# An antibody Fv against a bacterial DUF4242 domain-containing protein

The surface this antibody covered on its target, a bacterial DUF4242 domain-containing protein, was mostly helical, with a few loop residues and a mixture of hydrophobic and charged side chains.

Target sequence: MKKHFICTHTYMSDEIKDKFFEDTKNLTDKELFDGMKTEKAELLQHWMGTEDFFYCHWYAEDEDAIFSALEQMGMNDVMVTLPTETQRYVSYDTLTGQPMVNPADLTK

Starting Fv: VH: QVQLQESGPGLVKPSQTLSLTCSFSGFSLAKDLYLAGWIRQPSGKGLEWLAHISLGDRKQYNPSLKSRLTISKDTSKNQVSLKITSVTAADTAVYFCARQKIQIPALDSWGQGTLVTVSS VL: DIQMTQSTSSLSASVGDRVTITCRASQSIDGKLNWYQQKPGKAVKLLIYWASTLQSGVPSRFSGSGSGTDYTLTISSLQQEDFATYFCQQVYSAPQTFGQGTKLEIK

The two are predicted to dock like this:
């Protein structure tokens, strides 16, 4: 059963970040997202600013499935990843007008 | 220009250890974002992936052979090595080294291969 | 492990022909398939990655297509130098695996 994770990804160094951007500059967003997909983990969303870290939304069986997907692509040598499991997702585009549920009540 | 060159013993006796070395030129195993690995091809048969080693020295092995395989690299010599223990005639093959970029799981450069024969 | 099957082991064609080589996976691999060219005594050459992306320096007469379990490599106008064995490879699930190869012989 897959779960939702927000992962912080931090590049190992500015040198590694710059080499990675140059090596991947012609890959499409679909290729990058599809490349991270395995039977047990998939990348759903990505948010990156101008800092040396960024956030991704993963849908995966567990943290190990995320690290295995990254390892298959060699990405664990490019970045350090900190997964955080989440249970409550709310988007402005999907508001219901109902009170928000305590995450502790979603894990039952 | 990227070049990969395999070096091996040619002939190995059964039960001994097969040792292979791949020398890289035109890029750096220490600095460039590549994984390096080994593939073999028995005569008249398909290709079989054996192992790869990442920039950060992370290792992956074919599960069917894992107990007999050791991959290592020496970045000061720009080389990757493979050992296969307890060889039999089934290990007779042409052995290739190859590399792939991080994020692009395709072997974009290969060596020409080296034949290893396991025979008494 | 995912088995990759190239149902045709040998194929003959003439210079100028359009040639199609097929590869089937034992399960869906989401387009995570590569094509390689092997010639005797030479280094193996990457042609296509991720089913359809042409590797830099590969002539445009080569193309790849497919999805799910069924994939094809097409040579639109066969040249003398295209005499070789062609392998597919899945990279969807470890261990990565190859098809048996299709030998293309030029008449």

Numbering runs sequentially along each chain and follows no antibody scheme. The heavy chain lay mainly over target K19 to L27 and E71 to V78, while the light chain covered E31 to K37 and reached Q72. All structures and outcomes here were computed rather than measured, so every binding effect is a prediction. Each variant was made from the best design so far, the incumbent, and compared with it.

## The light-chain edge

The first variant changed K to Y at light-chain position 32, in CDR-L1. The lysine had hydrogen-bonded to the backbone of target D34, G35 and K37 and rested against G35. According to the model, the mutation likely diminished binding greatly. The complex could not be placed reliably, so I can only infer that a rigid ring was a poor substitute for a flexible amine at the end of a target helix.

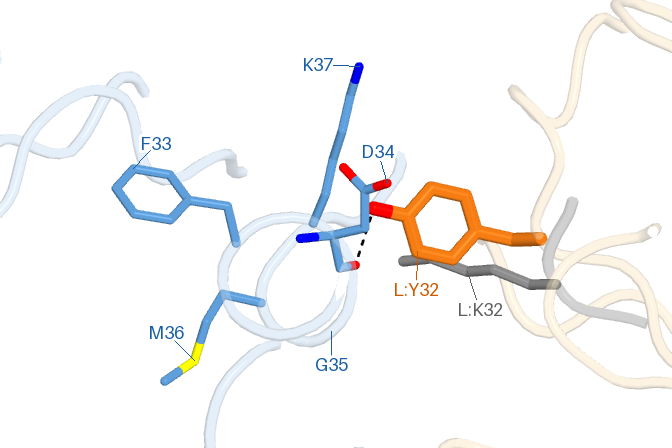
Light-chain K to Y at position 32, with the old side chain gray, the new one orange and target F33 to K37 blue. Each close-up shows one of several predicted models, with close polar atoms joined by dashes; the text counts only contacts that most of the models share.

In CDR-L3, Y to K at light-chain position 92 replaced a tyrosine whose backbone hydrogen-bonded to target Q72. This variant was expected to bind less tightly than the incumbent. The lysine only grazed Q72, and light-chain D30 lost its salt bridge to target K37. Another positive charge near K37 may have been unwelcome.

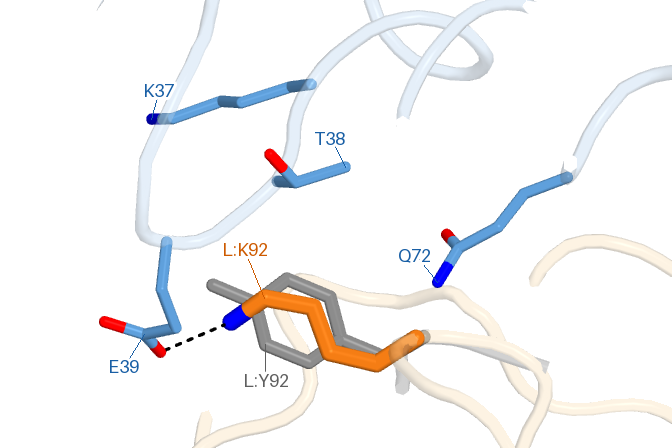
Light-chain Y to K at position 92, with target K37, T38, E39 and Q72.

Y to W at light-chain position 92 replaced the same tyrosine, with its backbone bond to target Q72. With this mutation the modelled interaction was reinforced, and the variant became the incumbent. Tryptophan kept the bond and lay across target K37, T38 and E39. Covering that loop with the broad indole probably outweighed the loss of light-chain K32's hydrogen bonds to target G35 and K37.

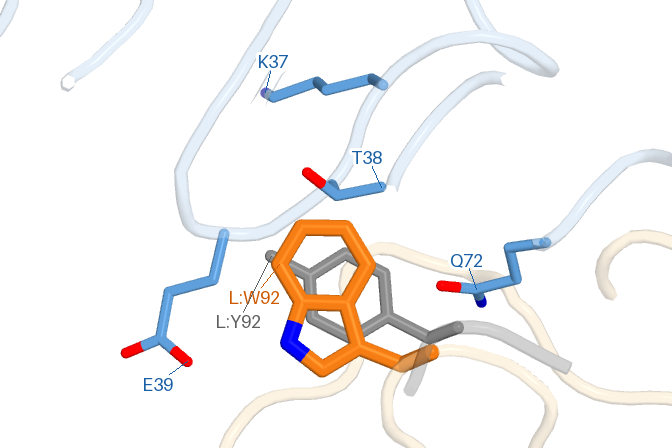
Light-chain Y to W at position 92, with target K37, T38, E39 and Q72.

W to F at light-chain position 92 put a smaller ring where the indole had covered target K37 to E39. Compared with the incumbent, it was predicted to reduce affinity. Phenylalanine still met T38 and E39 but gave up K37 and the bond to Q72, although light-chain Q27 gained a hydrogen bond to target E39. Ring size seemed to matter as well as aromaticity.

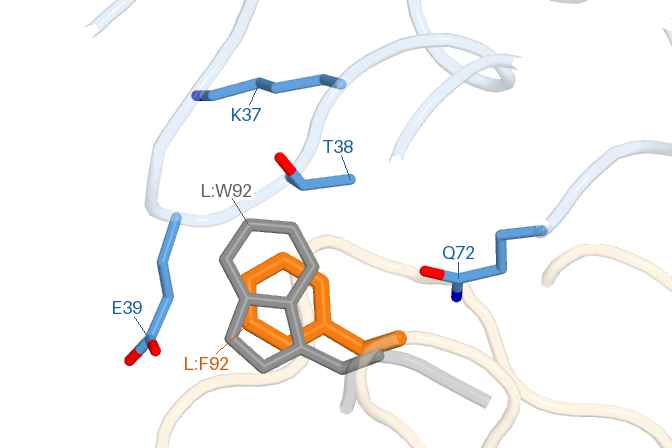
Light-chain W to F at position 92, with target K37, T38, E39 and Q72.

D to Y at light-chain position 30 exchanged a CDR-L1 aspartate that leaned on target K37 and formed a salt bridge with it. With tyrosine there, the antibody was expected to bind far less readily. The ring hardly reached K37, suggesting that the charge pair had been surrendered for almost no packing in return.

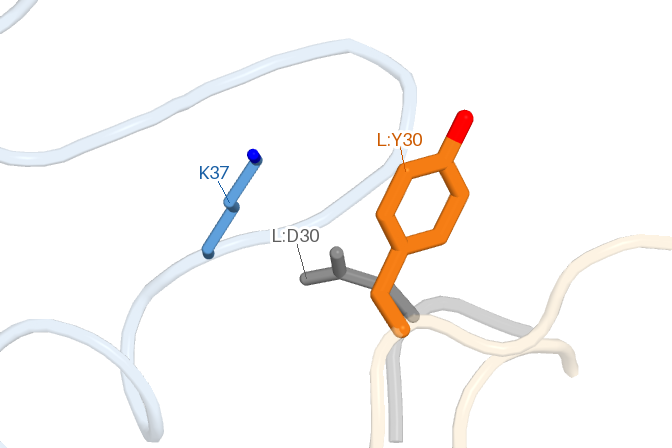
Light-chain D to Y at position 30, with target K37.

K to E at light-chain position 32 reversed the charge of the lysine, which still hydrogen-bonded to the backbone of target D34. By the model's account, this likely diminished binding. Glutamate only brushed D34 and K37, and new light-chain hydrogen bonds to target E39 did not compensate. A carboxylate cannot donate a hydrogen bond to a backbone carbonyl, which probably explained the cost.

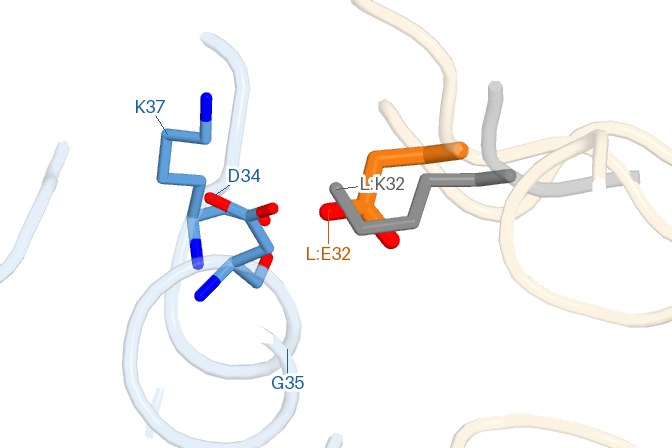
Light-chain K to E at position 32, with target D34, G35 and K37.

## CDR-H1 and CDR-H2

Q to K at heavy-chain position 60 altered a CDR-H2 glutamine that just skimmed target E71 and Q72. The variant was expected to bind about as well as the incumbent, and it was not carried forward. Lysine settled against E71 without forming a salt bridge, perhaps too peripheral a contact to count for much.

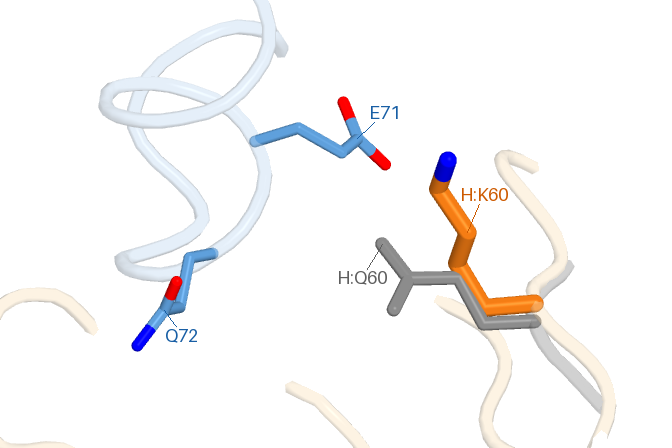
Heavy-chain Q to K at position 60, with target E71 and Q72.

In CDR-H1, L to Y at heavy-chain position 33 replaced a leucine nestled against target K19 and F20. The computed interaction was severely undermined. Tyrosine kept K19 but left F20 for target D77 and V78, and contacts gained elsewhere did not rescue it. I suspect that a compact aliphatic group fitted beside F20 in a way the longer, more polar phenol could not.

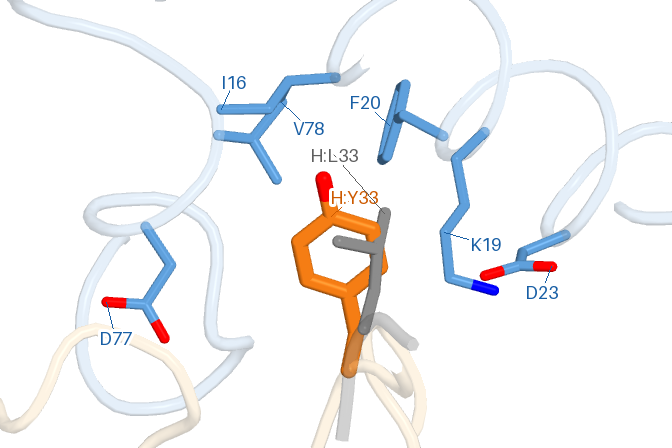
Heavy-chain L to Y at position 33, with target K19, F20, D77 and V78.

S to M at heavy-chain position 54 changed a CDR-H2 serine that hydrogen-bonded to target D77. Relative to the incumbent, it was predicted to reduce affinity. Methionine lay against target E71 instead, and heavy-chain R58 lost its packing there. The longer side chain had no hydroxyl to offer D77 and may also have crowded the arginine.

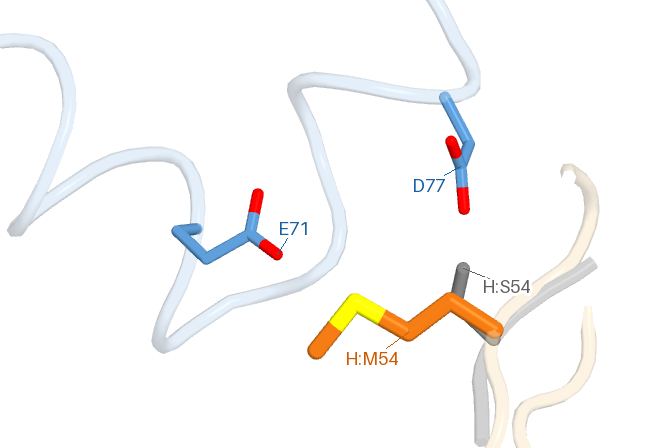
Heavy-chain S to M at position 54, with target E71 and D77.

D to Y at heavy-chain position 32 replaced the CDR-H1 aspartate that formed a salt bridge with target K19. The antibody was now predicted to bind much less readily. No dependable binding geometry emerged, so the missing charge and added bulk remained only plausible causes.

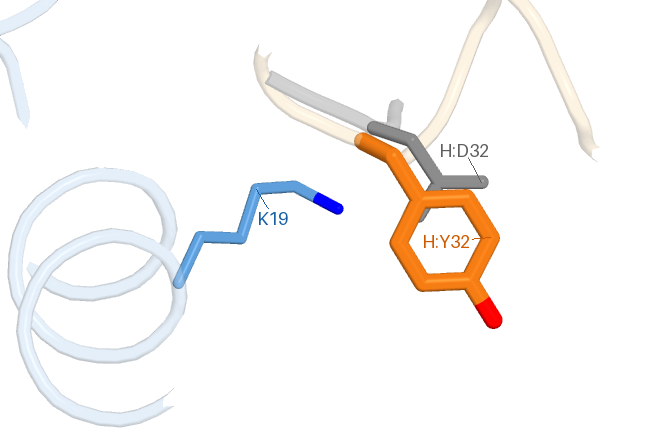
Heavy-chain D to Y at position 32, with target K19.

## CDR-H3 and its neighbourhood

Q to P at heavy-chain position 103 changed a CDR-H3 glutamine that touched target F20 and L32, hydrogen-bonded to the L32 backbone, and shared a main-chain hydrogen bond with target M73. Going by the model, the mutation likely enhanced binding, and it joined light-chain W92 in the incumbent. Proline gave up those bonds and sat among target F20, T24, L27, M73 and M75. Its nonpolar ring probably suited this largely hydrophobic patch and may have stiffened the loop.

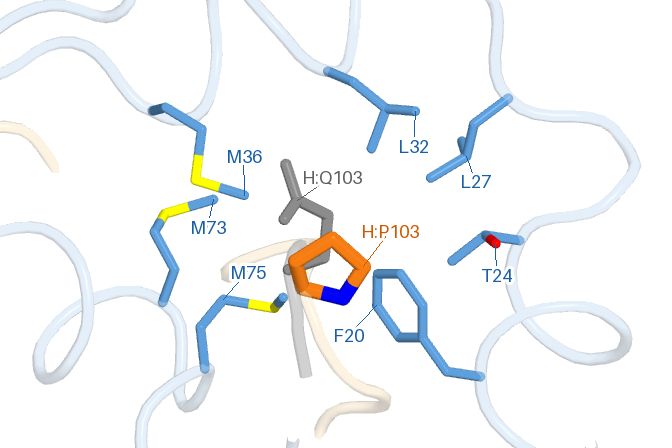
Heavy-chain Q to P at position 103, with target F20, T24, L27, L32, M73 and M75.

Next door, I to L at heavy-chain position 102 moved the branch point of a side chain resting on target G74. This variant was expected to bind less tightly than the incumbent. Leucine still met G74, but heavy-chain P103 lost target M75 and light-chain W92 lost its bond to target Q72. The local contact explained little; perhaps isoleucine's beta branch helped shape the loop.

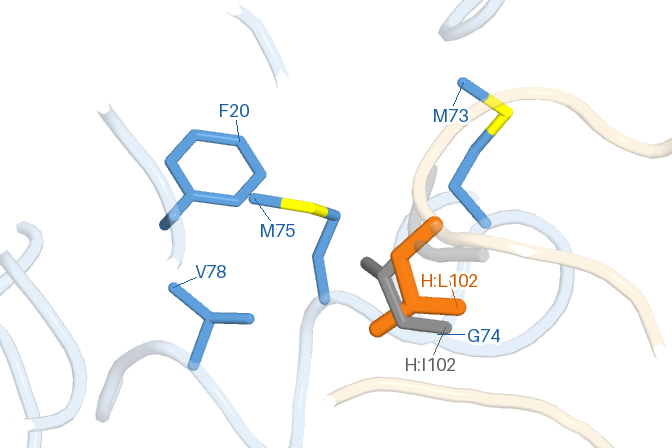
Heavy-chain I to L at position 102, with target M73, G74 and M75.

Back in CDR-H1, D to T at heavy-chain position 32 put a small neutral residue in place of target K19's salt-bridge partner. The predicted interaction was weakened as a result. Threonine touched K19 but could not pair with its charge, and heavy-chain K101 lost its packing against target D23. Together with the tyrosine result, this suggested that the charge mattered and that bulk added a further penalty.

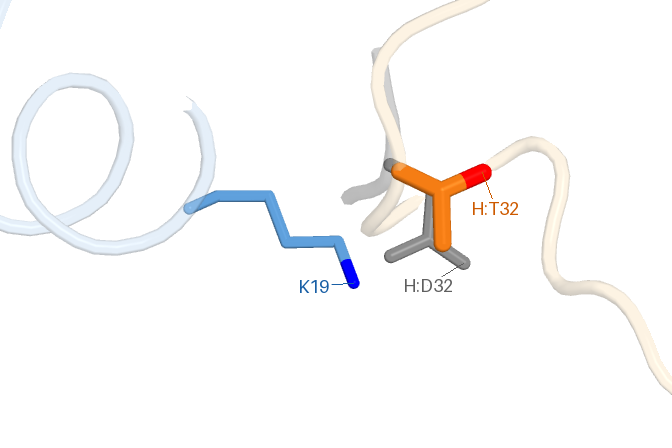
Heavy-chain D to T at position 32, with target K19.

## The light chain along target E31 to E39

K to N at light-chain position 32 shortened the side chain that bonded to the target's D34 backbone and lay against G35. Against the incumbent, it was predicted to lower affinity. Asparagine made only glancing contact with target D34 and K37, and light-chain W92 lost its bond to target Q72. The amide could donate hydrogen bonds but presumably lacked lysine's reach and charge.

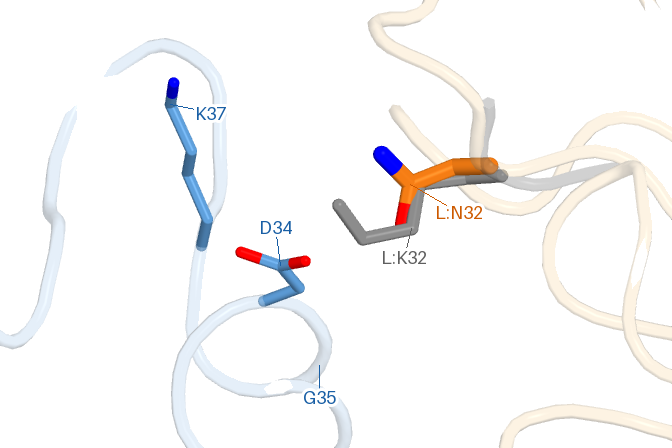
Light-chain K to N at position 32, with target D34, G35 and K37.

K to W at light-chain position 32 put an indole where that lysine met target D34 and G35. So altered, the antibody was expected to bind far less readily. Tryptophan pressed against D34, G35 and K37 without the hydrogen bond, while heavy-chain P103 and light-chain D30 and W92 each lost contacts. Both aromatics fared especially poorly here, which suggested crowding on top of the missing amine.

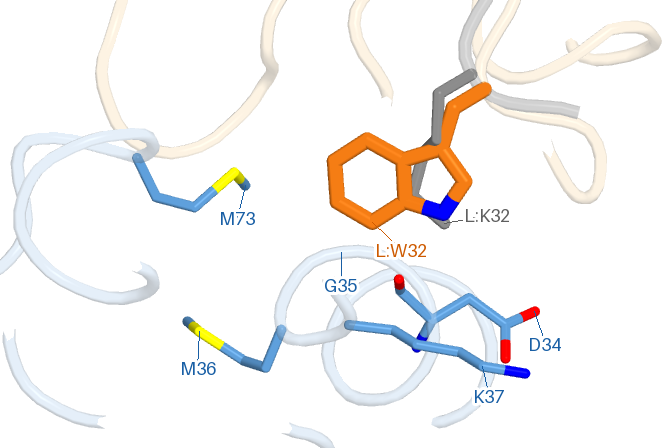
Light-chain K to W at position 32, with target D34 to K37 and M73.

In CDR-L2, W to P at light-chain position 50 replaced a tryptophan lying over target E31 and G35. The model indicated that this likely diminished binding. Proline made no lasting contact with the target, and a new hydrogen bond from light-chain Y49 to target E31 did not make up the difference. Glycine leaves a flat spot on a helix, which the broad ring probably covered well.

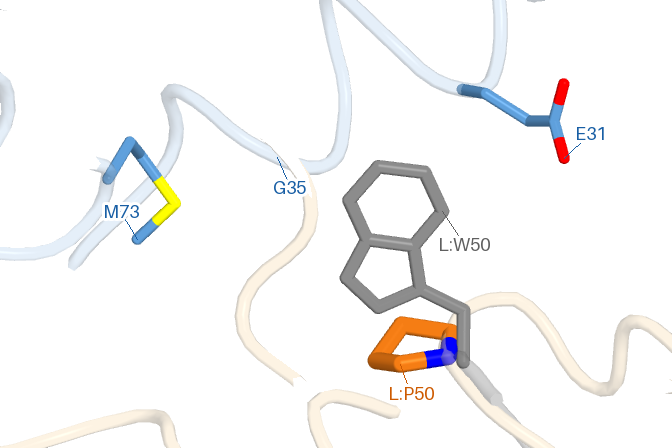
Light-chain W to P at position 50, with target E31, G35 and M73.

W to E at light-chain position 92 exchanged the indole spanning target K37 to E39 for an acid. The variant was expected to hold the target less tightly than the incumbent. Glutamate kept the backbone bond to target Q72 and hydrogen-bonded to the E39 backbone, but the packing disappeared, as did light-chain K32's bond to target D34. A polar contact apparently could not replace broad coverage of this loop.

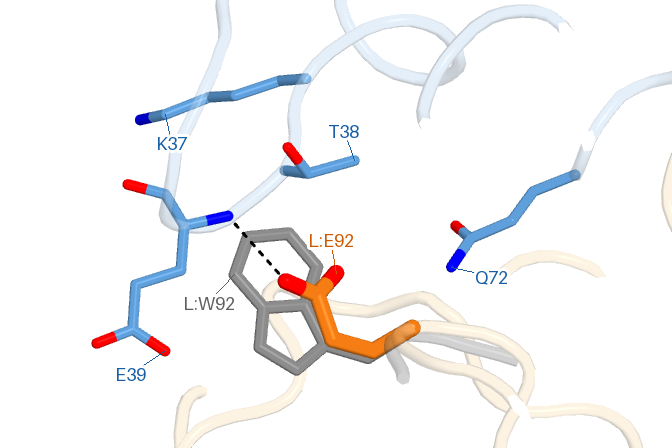
Light-chain W to E at position 92, with target K37, T38, E39 and Q72.

S to H at light-chain position 93 enlarged a CDR-L3 serine that scarcely met target Q72. The modelled interaction was essentially undisturbed, and the incumbent stayed. Histidine gained a hydrogen bond to target E39, which may have done little more than replace bonds to water.

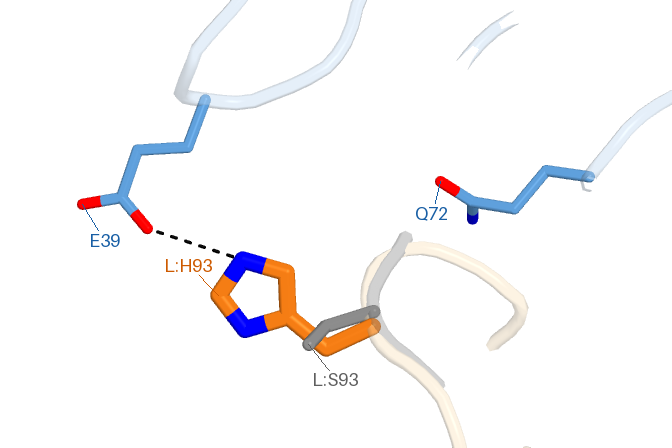
Light-chain S to H at position 93, with target E39 and Q72.

## The whole interface

The best design carried Y to W at light-chain position 92 and Q to P at heavy-chain position 103. It was predicted to bind far better than the start, though confidence in its modelled interface was only moderate.

Final Fv: VH: QVQLQESGPGLVKPSQTLSLTCSFSGFSLAKDLYLAGWIRQPSGKGLEWLAHISLGDRKQYNPSLKSRLTISKDTSKNQVSLKITSVTAADTAVYFCARQKIPIPALDSWGQGTLVTVSS VL: DIQMTQSTSSLSASVGDRVTITCRASQSIDGKLNWYQQKPGKAVKLLIYWASTLQSGVPSRFSGSGSGTDYTLTISSLQQEDFATYFCQQVWSAPQTFGQGTKLEIK

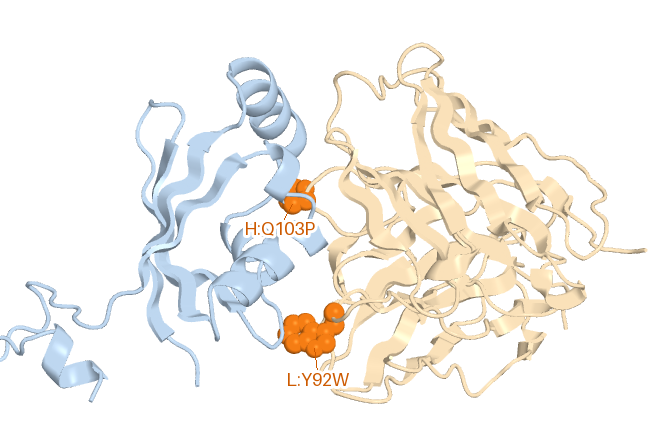
The final complex, with the target pale blue, the antibody pale orange and the side chains that differ from the start as orange spheres.

The predictions favored compact nonpolar residues around the target's hydrophobic patch: heavy-chain P103 among target F20, L27, M73 and M75, supported by heavy-chain L33 and I102. In the light chain they favored broad indoles, at position 50 over target E31 and G35 and at position 92 over the target's K37 to E39 loop.

Around that packing, they favored specific polar partners: aspartates at heavy-chain 32 and light-chain 30 for target K19 and K37, a small hydroxyl at heavy-chain 54 for target D77, and a long, positive donor at light-chain 32 for the target's D34 backbone. Heavy-chain R58 and K101 also formed salt bridges but were never varied.

The changes most to avoid were aromatics at light-chain 30 and 32 or heavy-chain 32 and 33. Even conservative swaps at heavy-chain 102 and light-chain 92 cost predicted affinity, while new contacts from heavy-chain 60 and light-chain 93 made no clear difference.